# Reshaping a minibinder against a Lewinellaceae four-helix bundle

The starting design was a 93-residue helical minibinder, and its target was a four-helix bundle protein from Lewinellaceae, possibly one domain of a larger protein. All structures and changes in binding described here were predicted by computation, not measured.

Target sequence: MTINNLPKYELYEEGSQIRRSSKSVKSTLVEGYGRRQYKQDFVKFLIYSLASNDETIDHLENLYRTKSLKEVQIYEDLHKRLITLGKKLNLFLQSVEKYHRSIK

Starting binder: GIEEKLEELEELLDKLEESEEDDEEEVEEVEEVFEEIMESDELSAYTKGYIAVDTANVGREMVFKLFRAALKEIDYINEKLDVILIKLGIIPQ

Co-folded model of the target and the binder:
């Protein structure tokens, strides 16, 4: 029995999911911004964006763990960028919670 | 891009809010930029509806700057992911 890389079907599924989750980071952020008049909506979609970013990190880690993505430098650079994006989105969320109320 | 049009709309609305007179040309400029935003493929129909409601209360340079910064980083990351997925044969070039 040979257990190595993901079967082609599972590789497509993982790649589809990372693509979906990473695009969801953008679409939920854009929806949140469009609804920015309503604090609860803005905050809600920023939280969805953060969750999608966490999902993207998990999928990237799976691609690396299963050796589908083998290039260490590419993995580490992108992983770091995703972590940093999560920090940026969280700071954005905190800013909305603080300044949305104080702008009045 | 859409970021630039959102910034332009914000500036026009701030100008209109500070004016004590109705200026038909300023209203027309807002409507033109607003229409361009409504024609964009980068925003959902639901999001476009909220921009229309929010137009009179648009704040504000800080929130836009944070939004723009996050969008730039997201776009860069998605570009890199697409490169990876192309190399893996998951999506076409």
């Amino acid at each position: 029995m040979t257990i190595n890389n993901l079967p082609k079907y599972e590789l497509y599924e993982e790649g589809s999911q990372i693509r979906r989750s990473s695009k969801s980071v953008k679409s939920t952020l854009v929806e949140g911004y469009g609804r920015r008049q309503y604090k609860q909506d803005f905050v809600k979609f920023l939280i969805y964006s953060l969750a999608s970013n966490d999902e993207t990190i998990d999928h990237l880690e799976n691609l690396y763990r299963t050796k589908s993505l083998k290039e260490v430098q590419i993995y580490e650079d992108l992983h770091k960028r995703l972590i940093t994006l999560g920090k940026k989105l969280n700071l954005f969320l905190q800013s909305v919670e603080k300044y949305h109320r104080s702008i009045k | 891009g859409i970021e630039e049009k959102l910034e332009e709309l914000e500036e026009l609305l701030d100008k209109l809010e500070e004016s004590e007179e109705d200026d038909e040309e300023e209203v027309e400029e807002v409507e033109e930029v607003f229409e361009e935003i409504m024609e964009s493929d980068e925003l959902s129909a639901y999001t476009k509806g909220y921009i229309a409601v929010d137009t009179a209360n648009v704040g504000r340079e800080m929130v836009f700057k944070l939004f723009r910064a996050a969008l730039k980083e997201i776009d860069y990351i998605n570009e890199k992911l697409d490169v990876i997925l192309i190399k893996l044969g998951i999506i076409p070039q």

The binder laid helix 4 along the target's helices. Its Val63, Leu66 and Phe67 covered a patch around the target's Tyr33 and Phe92, while Ile74, Ile77 and Leu81 continued the hydrophobic stripe. Alongside, Glu73, Asp75 and Asp82 formed salt bridges with the target's Arg81, Lys26 and Arg19, respectively. The binder's C-terminal loop reached the target's Tyr12.

Each mutant was built from, and compared with, the best binder so far, called the parent sequence.

## Along helix 4

The first mutation, p.Gly59Arg, replaced a helix 4 glycine that had no steady target contact. With it, the binder likely ranked above the parent sequence, and Arg59 was carried forward. The pose shifted, leaving the arginine near the target's Arg101. Neighbouring positive charges do not explain a gain, but replacing flexible glycine may have steadied the helix.

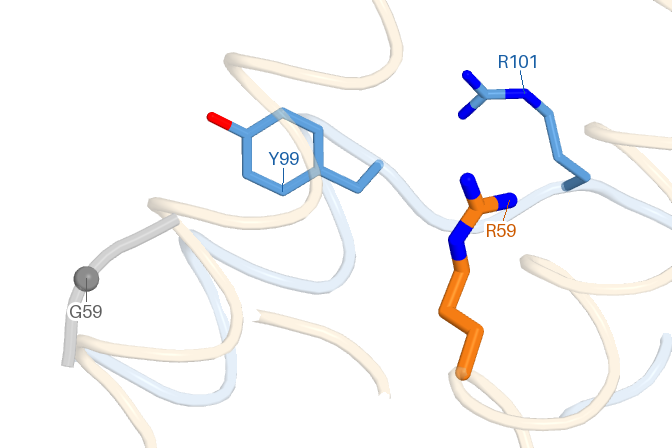
The p.Gly59Arg site with target Tyr99 and Arg101, the old binder laid onto the new pose; the old side chain is gray, the new one orange and target residues blue. Each close-up shows one of several predicted models, with close polar atoms joined by dashes; the description keeps to bonds found in a majority of the models.

The mutation p.Lys87Glu reversed a charge late in helix 4, where lysine only grazed the target's Ile74. Predicted binding held steady, and the parent sequence stayed. Glu87 found no lasting partner, suggesting that charge mattered little here.

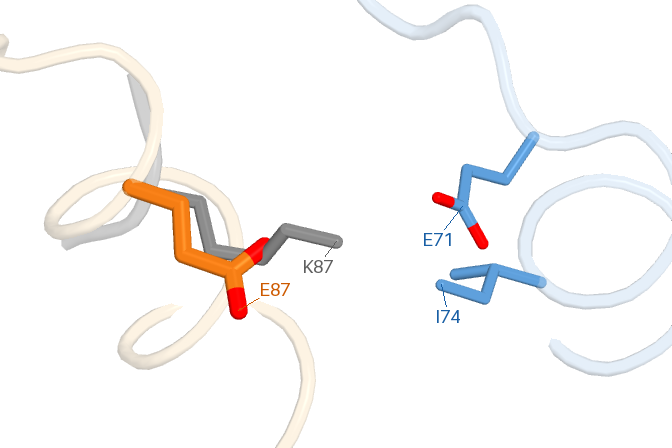
The p.Lys87Glu site with target Glu71 and Ile74.

Next door, p.Leu88Phe enlarged a residue that brushed the target's Leu11, Leu63 and Ser68. Predicted binding was flat, so it was not kept. The ring settled against the target's Leu69, Glu71 and Ile74, but the binder's Ile77 and Leu81 lost the target's Leu78. Packing seemed to have been redistributed without net benefit.

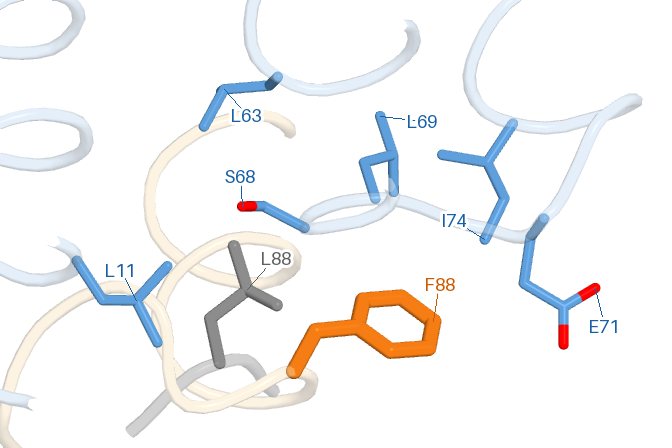
The p.Leu88Phe site with target Leu11, Leu63, Ser68, Leu69, Glu71 and Ile74.

In mid-helix, p.Ala70Pro replaced an alanine in light contact with the target's Leu29, Leu85 and Leu89. This mutant likely ranked far below the parent sequence. Pro70 rested on the target's Leu89, but the binder's Val63, Ile77 and Leu81 each lost packing. Proline cannot donate a backbone hydrogen bond and probably distorted the helix carrying the interface.

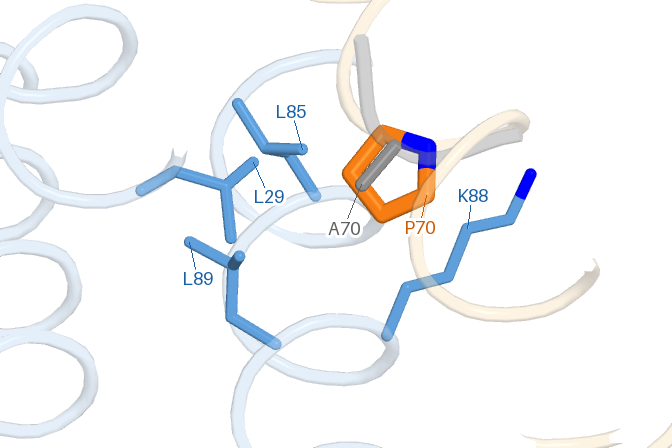
The p.Ala70Pro site with target Leu29, Leu85, Lys88 and Leu89.

## Position 73 and the C-terminal loop

The next mutant combined p.Phe34Met, p.Glu73Met and p.Ile90Val. Phe34, in helix 2, had skimmed the target's Arg101. Glu73 had paired with the target's Arg81 and touched Leu85, and Ile90 had covered the target's Leu11, Tyr12 and Gly15. Predicted binding improved, making this the parent sequence.

Met34 had no steady contact, Val90 kept the same partners, and Met73 lay across the target's Thr84, Leu85 and Lys88. Broader nonpolar packing may have outweighed the lost salt bridge, though no single mutation could be credited.

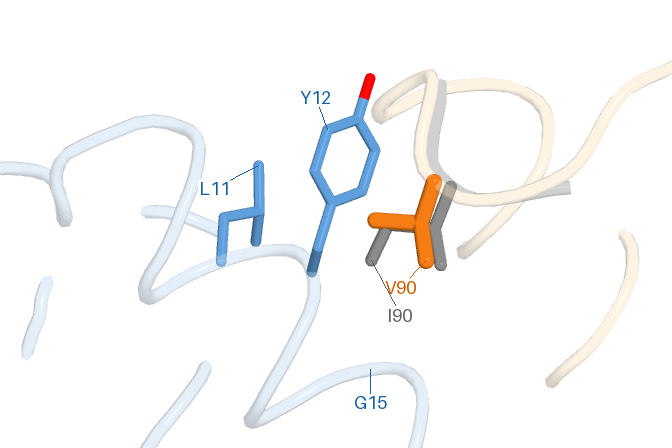
The p.Ile90Val site with target Leu11, Tyr12 and Gly15.

Then p.Phe64Arg, p.Met73Leu and p.Val90Ile revisited two of those sites and replaced a helix 4 ring that leaned on the target's Tyr33. Predicted binding went down, and the mutant was dropped. The binder docked differently, with Arg64 at the target's Glu71, Leu73 at Ser22, Lys23 and Lys26, and Ile90 at Leu91, Phe92 and Ser95. Such a rearrangement obscured which mutation was responsible.

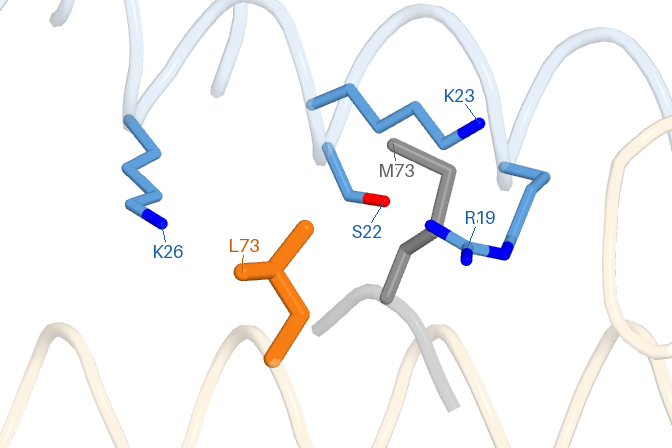
The p.Met73Leu site with target Arg19, Ser22, Lys23 and Lys26, the old binder laid onto the new pose.

## Around the target's aromatic patch

The mutation p.Arg59Ala shortened a side chain that by now lay against the target's Tyr99 and Ser102 and hydrogen-bonded to the latter. With alanine, the binder likely ranked far below the parent sequence. It took another pose, with Ala59 just reaching the target's Tyr12. Since both glycine and helix-friendly alanine fared worse than arginine, its long side chain probably mattered beyond any steadying of the helix.

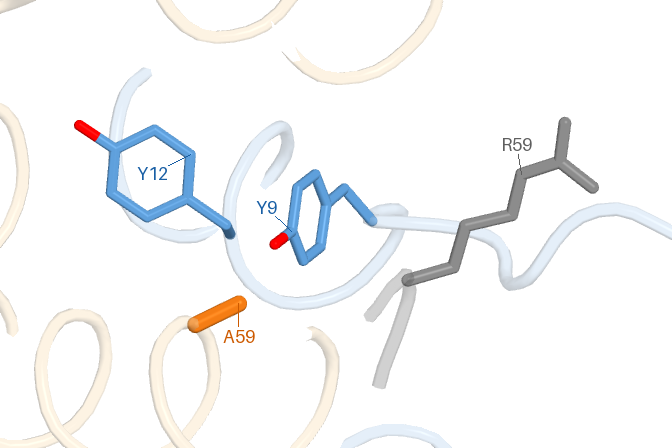
The p.Arg59Ala site with target Tyr9 and Tyr12, the old binder laid onto the new pose.

Another mutant carried p.Asp23Val, p.Phe67Leu and p.Met73Glu. Asp23, in a loop, had formed a salt bridge with the target's Lys88, which Met73 also touched. Phe67 had nestled among the target's Leu29, Val30, Tyr33 and Phe92. Predicted binding deteriorated, and none was retained.

Val23 lost the bridge, although the binder's Glu24 took it over. Leu67 fell short of the target's Val30, and Glu73 returned to the target's Arg81. Thinner hydrophobic packing was a plausible cause.

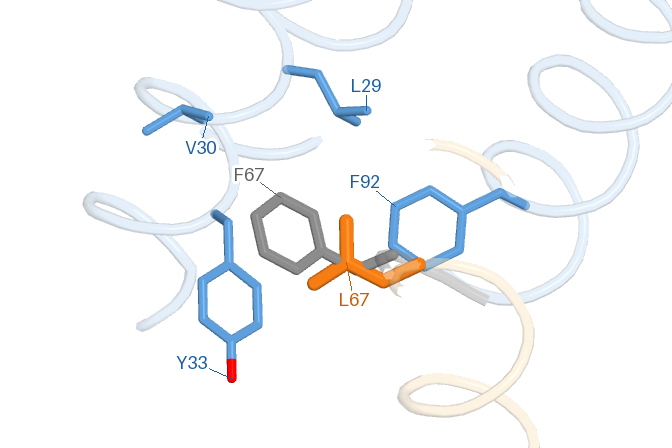
The p.Phe67Leu site with target Leu29, Val30, Tyr33 and Phe92.

The mutations p.Glu21Trp, p.Phe67Tyr and p.Leu85Glu came together. Glu21, in a loop, had made a backbone hydrogen bond to the target's Lys88. Phe67 had filled its hydrophobic site, and Leu85 had covered the target's Gly15, Ile18 and Arg19. Predicted binding was down against the parent sequence, which stayed.

Trp21 only grazed the lysine, while Tyr67 kept the ring's partners. Glu85 gained a salt bridge to the target's Arg19 but gave up its other packing, and the binder's Gly89 lost its backbone hydrogen bond to the target's Tyr12. Placing polar groups on greasy surfaces may have been costly.

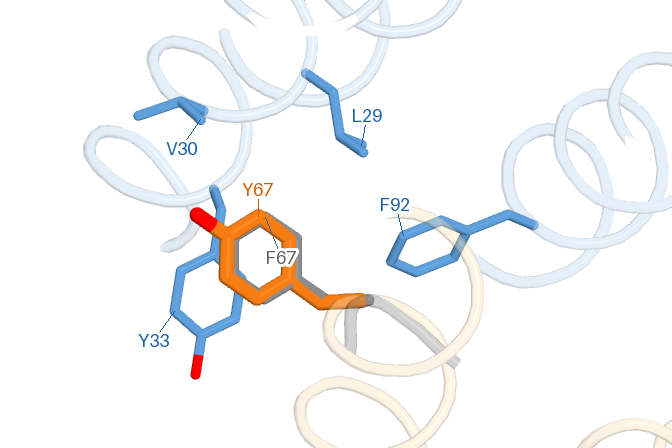
The p.Phe67Tyr site with target Leu29, Val30, Tyr33 and Phe92.

On its own, p.Phe67Leu removed the ring from beside the target's Tyr33 and Phe92. The binder likely ranked far below the parent sequence. The pose changed, taking Leu67 to the target's Ile18, Leu69 and Ile74. The large ring probably helped anchor the binder, although leucine had stayed at the original site in the earlier combination.

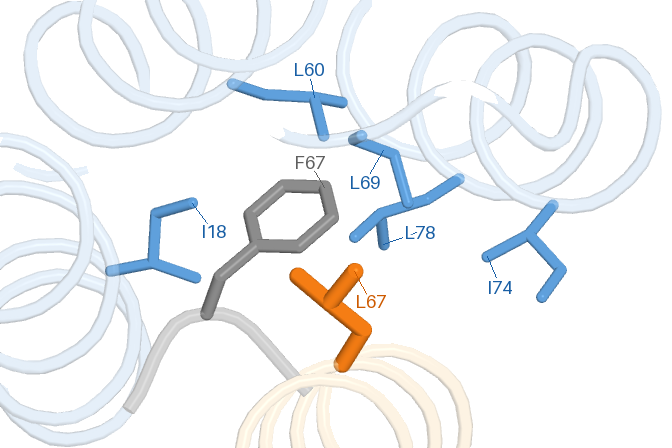
The p.Phe67Leu site with target Ile18, Leu60, Leu69, Ile74 and Leu78, the old binder laid onto the new pose.

One turn earlier, p.Val63Ser replaced a valine tucked against the target's Phe42, Phe92 and Ile103. Predicted binding deteriorated, so valine remained. Ser63 still touched the target's Phe92 and hydrogen-bonded to Ser95, but lost the other partners. The new bond apparently could not repay the lost hydrophobic burial.

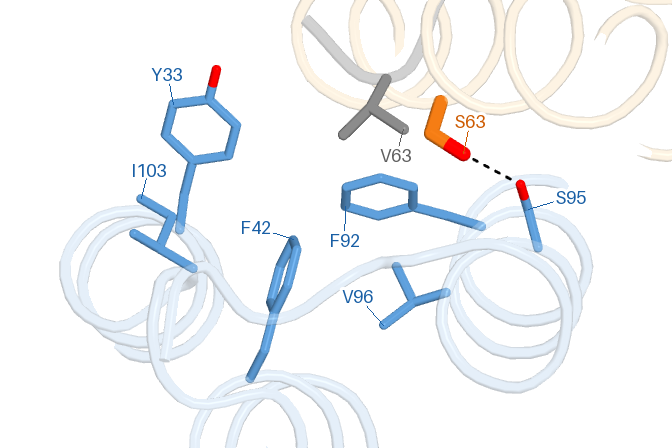
The p.Val63Ser site with target Tyr33, Phe42, Phe92, Ser95, Val96 and Ile103.

## The polar flanks

A further mutant joined p.Glu31Asp, p.Leu71His and p.Asn78Met. Glu31, in helix 2, had rested on the target's Tyr99. In helix 4, Leu71 had touched the target's Lys26 and Leu29, and Asn78 had hydrogen-bonded to its Ser22. Predicted binding fell, and the mutant was set aside.

In a shifted pose, Asp31 left the tyrosine, His71 kept only the lysine, and Met78 spread over the target's Ser22, Lys23 and Lys26. Lost packing at 31 or 71 may have contributed, as may the renewed loss of the Gly89 hydrogen bond.

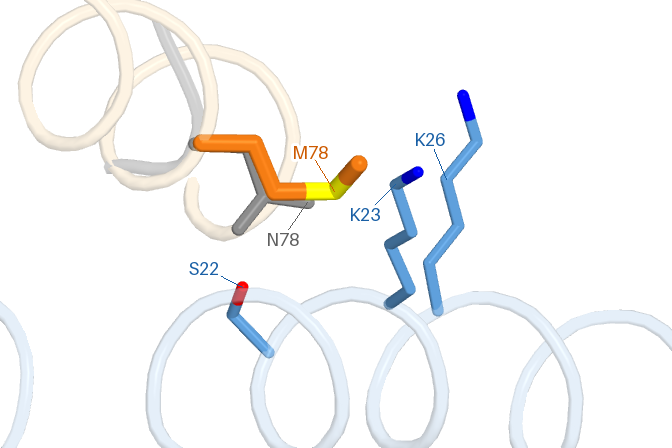
The p.Asn78Met site with target Ser22, Lys23 and Lys26.

The mutation p.Tyr76Glu replaced a helix 4 ring lying against the target's Arg81. The mutant likely ranked alongside the parent sequence and was not adopted. Glu76 formed a salt bridge with that arginine, so charge pairing seemed to substitute about equally for packing.

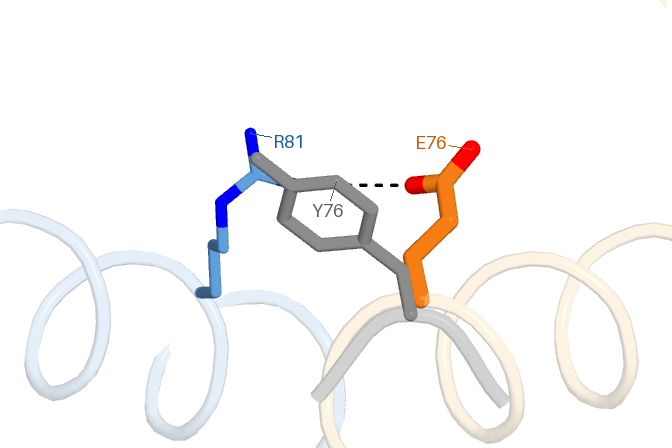
The p.Tyr76Glu site with target Arg81.

Further along, p.Asp82Gln neutralized the partner of the target's Arg19. Predicted binding held steady, and aspartate stayed. Gln82 made no lasting contact. The bridge probably contributed little, as is common where water competes for charged groups.

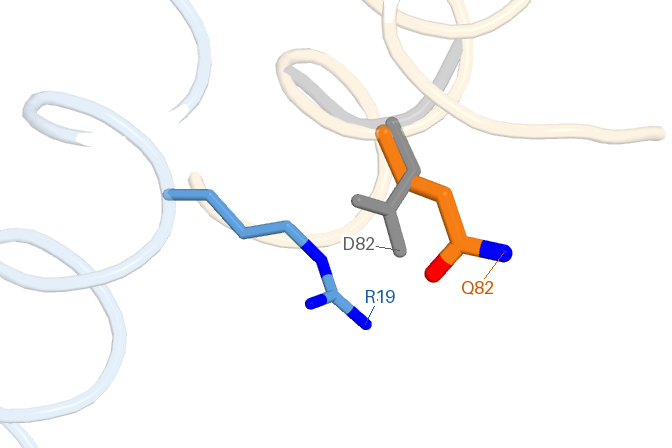
The p.Asp82Gln site with target Arg19.

With p.Asn78Leu, the asparagine that hydrogen-bonded to the target's Ser22 was changed alone. Predicted binding was flat, leaving the parent sequence in place. Leu78 lay against the target's Ser22, Lys23 and Lys26, much as methionine had. The hydrogen bond therefore appeared replaceable by packing.

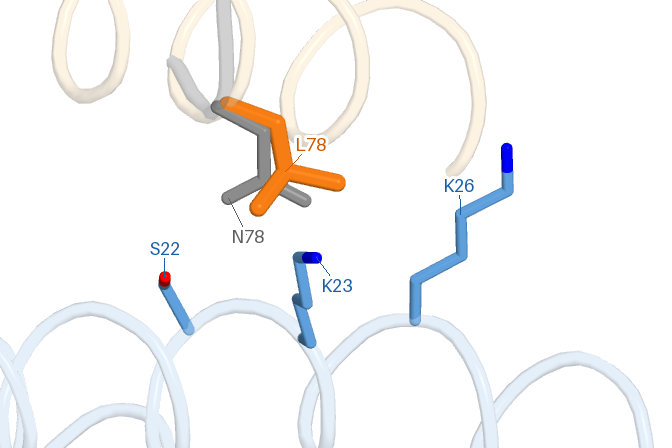
The p.Asn78Leu site with target Ser22, Lys23 and Lys26.

## Helix 3 and the following loop

The mutation p.Ile51Gly removed a loop side chain with no steady target contact. The mutant likely ranked above the parent sequence and replaced it. Gly51 made no contact either, and in the shifted pose the binder's Glu31 and Leu85 lost some packing. The contacts did not explain the gain; a more flexible loop perhaps let the helices settle better.

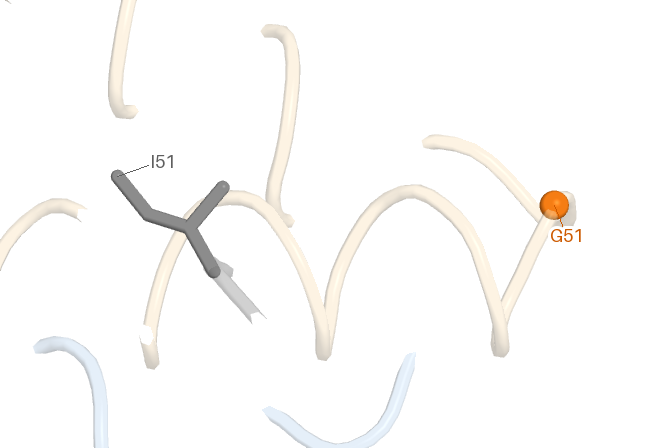
The p.Ile51Gly site, the old binder laid onto the new pose, with no target residue close enough to be drawn.

Next came p.Leu43Ala, p.Ala70Leu and p.Tyr76Glu. Leu43, in helix 3, had pressed on the target's Tyr99. Ala70 had grazed the target's Leu29, Leu85 and Leu89, and Tyr76 had leaned on its Arg81. Predicted binding deteriorated, so the parent sequence stood.

Ala43 lost contact, Leu70 pushed against the target's Leu29, Lys88, Leu89 and Phe92, and Glu76 again paired with the arginine. Because p.Tyr76Glu alone had been neutral, lost packing at 43 or crowding at 70 seemed the likelier cause.

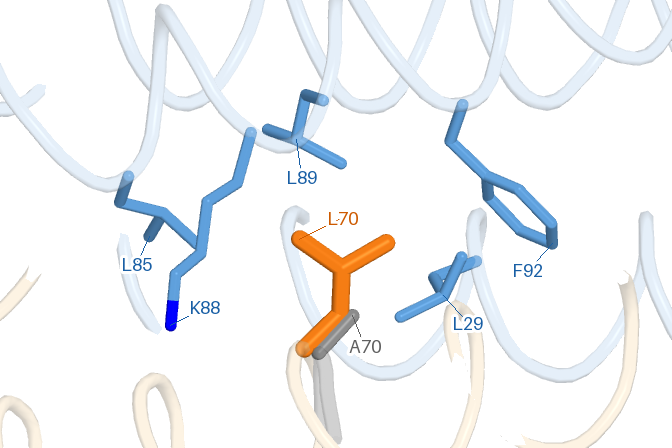
The p.Ala70Leu site with target Leu29, Leu85, Lys88, Leu89 and Phe92.

The mutation p.Tyr50Glu charged another loop position lacking steady target contact. Predicted binding was level with the parent sequence, and it was not kept. Glu50 also stayed clear of the target. The binder's Gly89 lost its hydrogen bond to the target's Tyr12, suggesting that this bond was not essential.

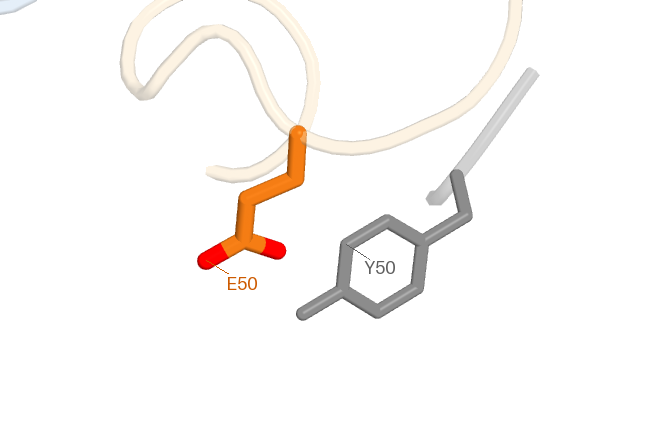
The p.Tyr50Glu site, the old binder laid onto the new pose, with no target residue close enough to be drawn.

## The resulting complex

The best design carried p.Phe34Met, p.Ile51Gly, p.Gly59Arg, p.Glu73Met and p.Ile90Val. It was predicted to bind far better than the starting design, with a confidently modelled interface. Helix 4 remained central, while helix 2 lay alongside, its Met34 now touching the target's Lys88.

Final binder: GIEEKLEELEELLDKLEESEEDDEEEVEEVEEVMEEIMESDELSAYTKGYGAVDTANVRREMVFKLFRAALKMIDYINEKLDVILIKLGVIPQ

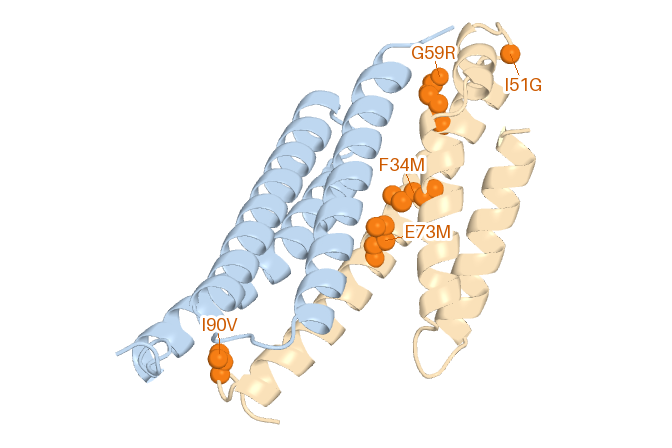
The whole final complex, with the target pale blue, the binder pale orange and side chains that differ from the start as orange spheres.

## What this target wants

The predictions favored an unbroken helix 4 presenting a hydrophobic stripe. Its clearest preferences were phenylalanine at 67 and nonpolar valine at 63, against the target's aromatic patch, and a long arginine at 59 beside the target's Tyr99. Ile74, Ile77, Leu81 and Leu85 extended the stripe in the models. Methionine at 73 and a small residue at 70 had support mainly from combined mutants, while glycine at 51 helped indirectly.

Binder positions 50, 76, 78, 82, 87 and 88 tolerated the single mutations tried, and extra contacts there brought no predicted gain. The predictions argued against proline within helix 4, shortening residues 59 or 67, and trading buried hydrophobic packing for polar contacts.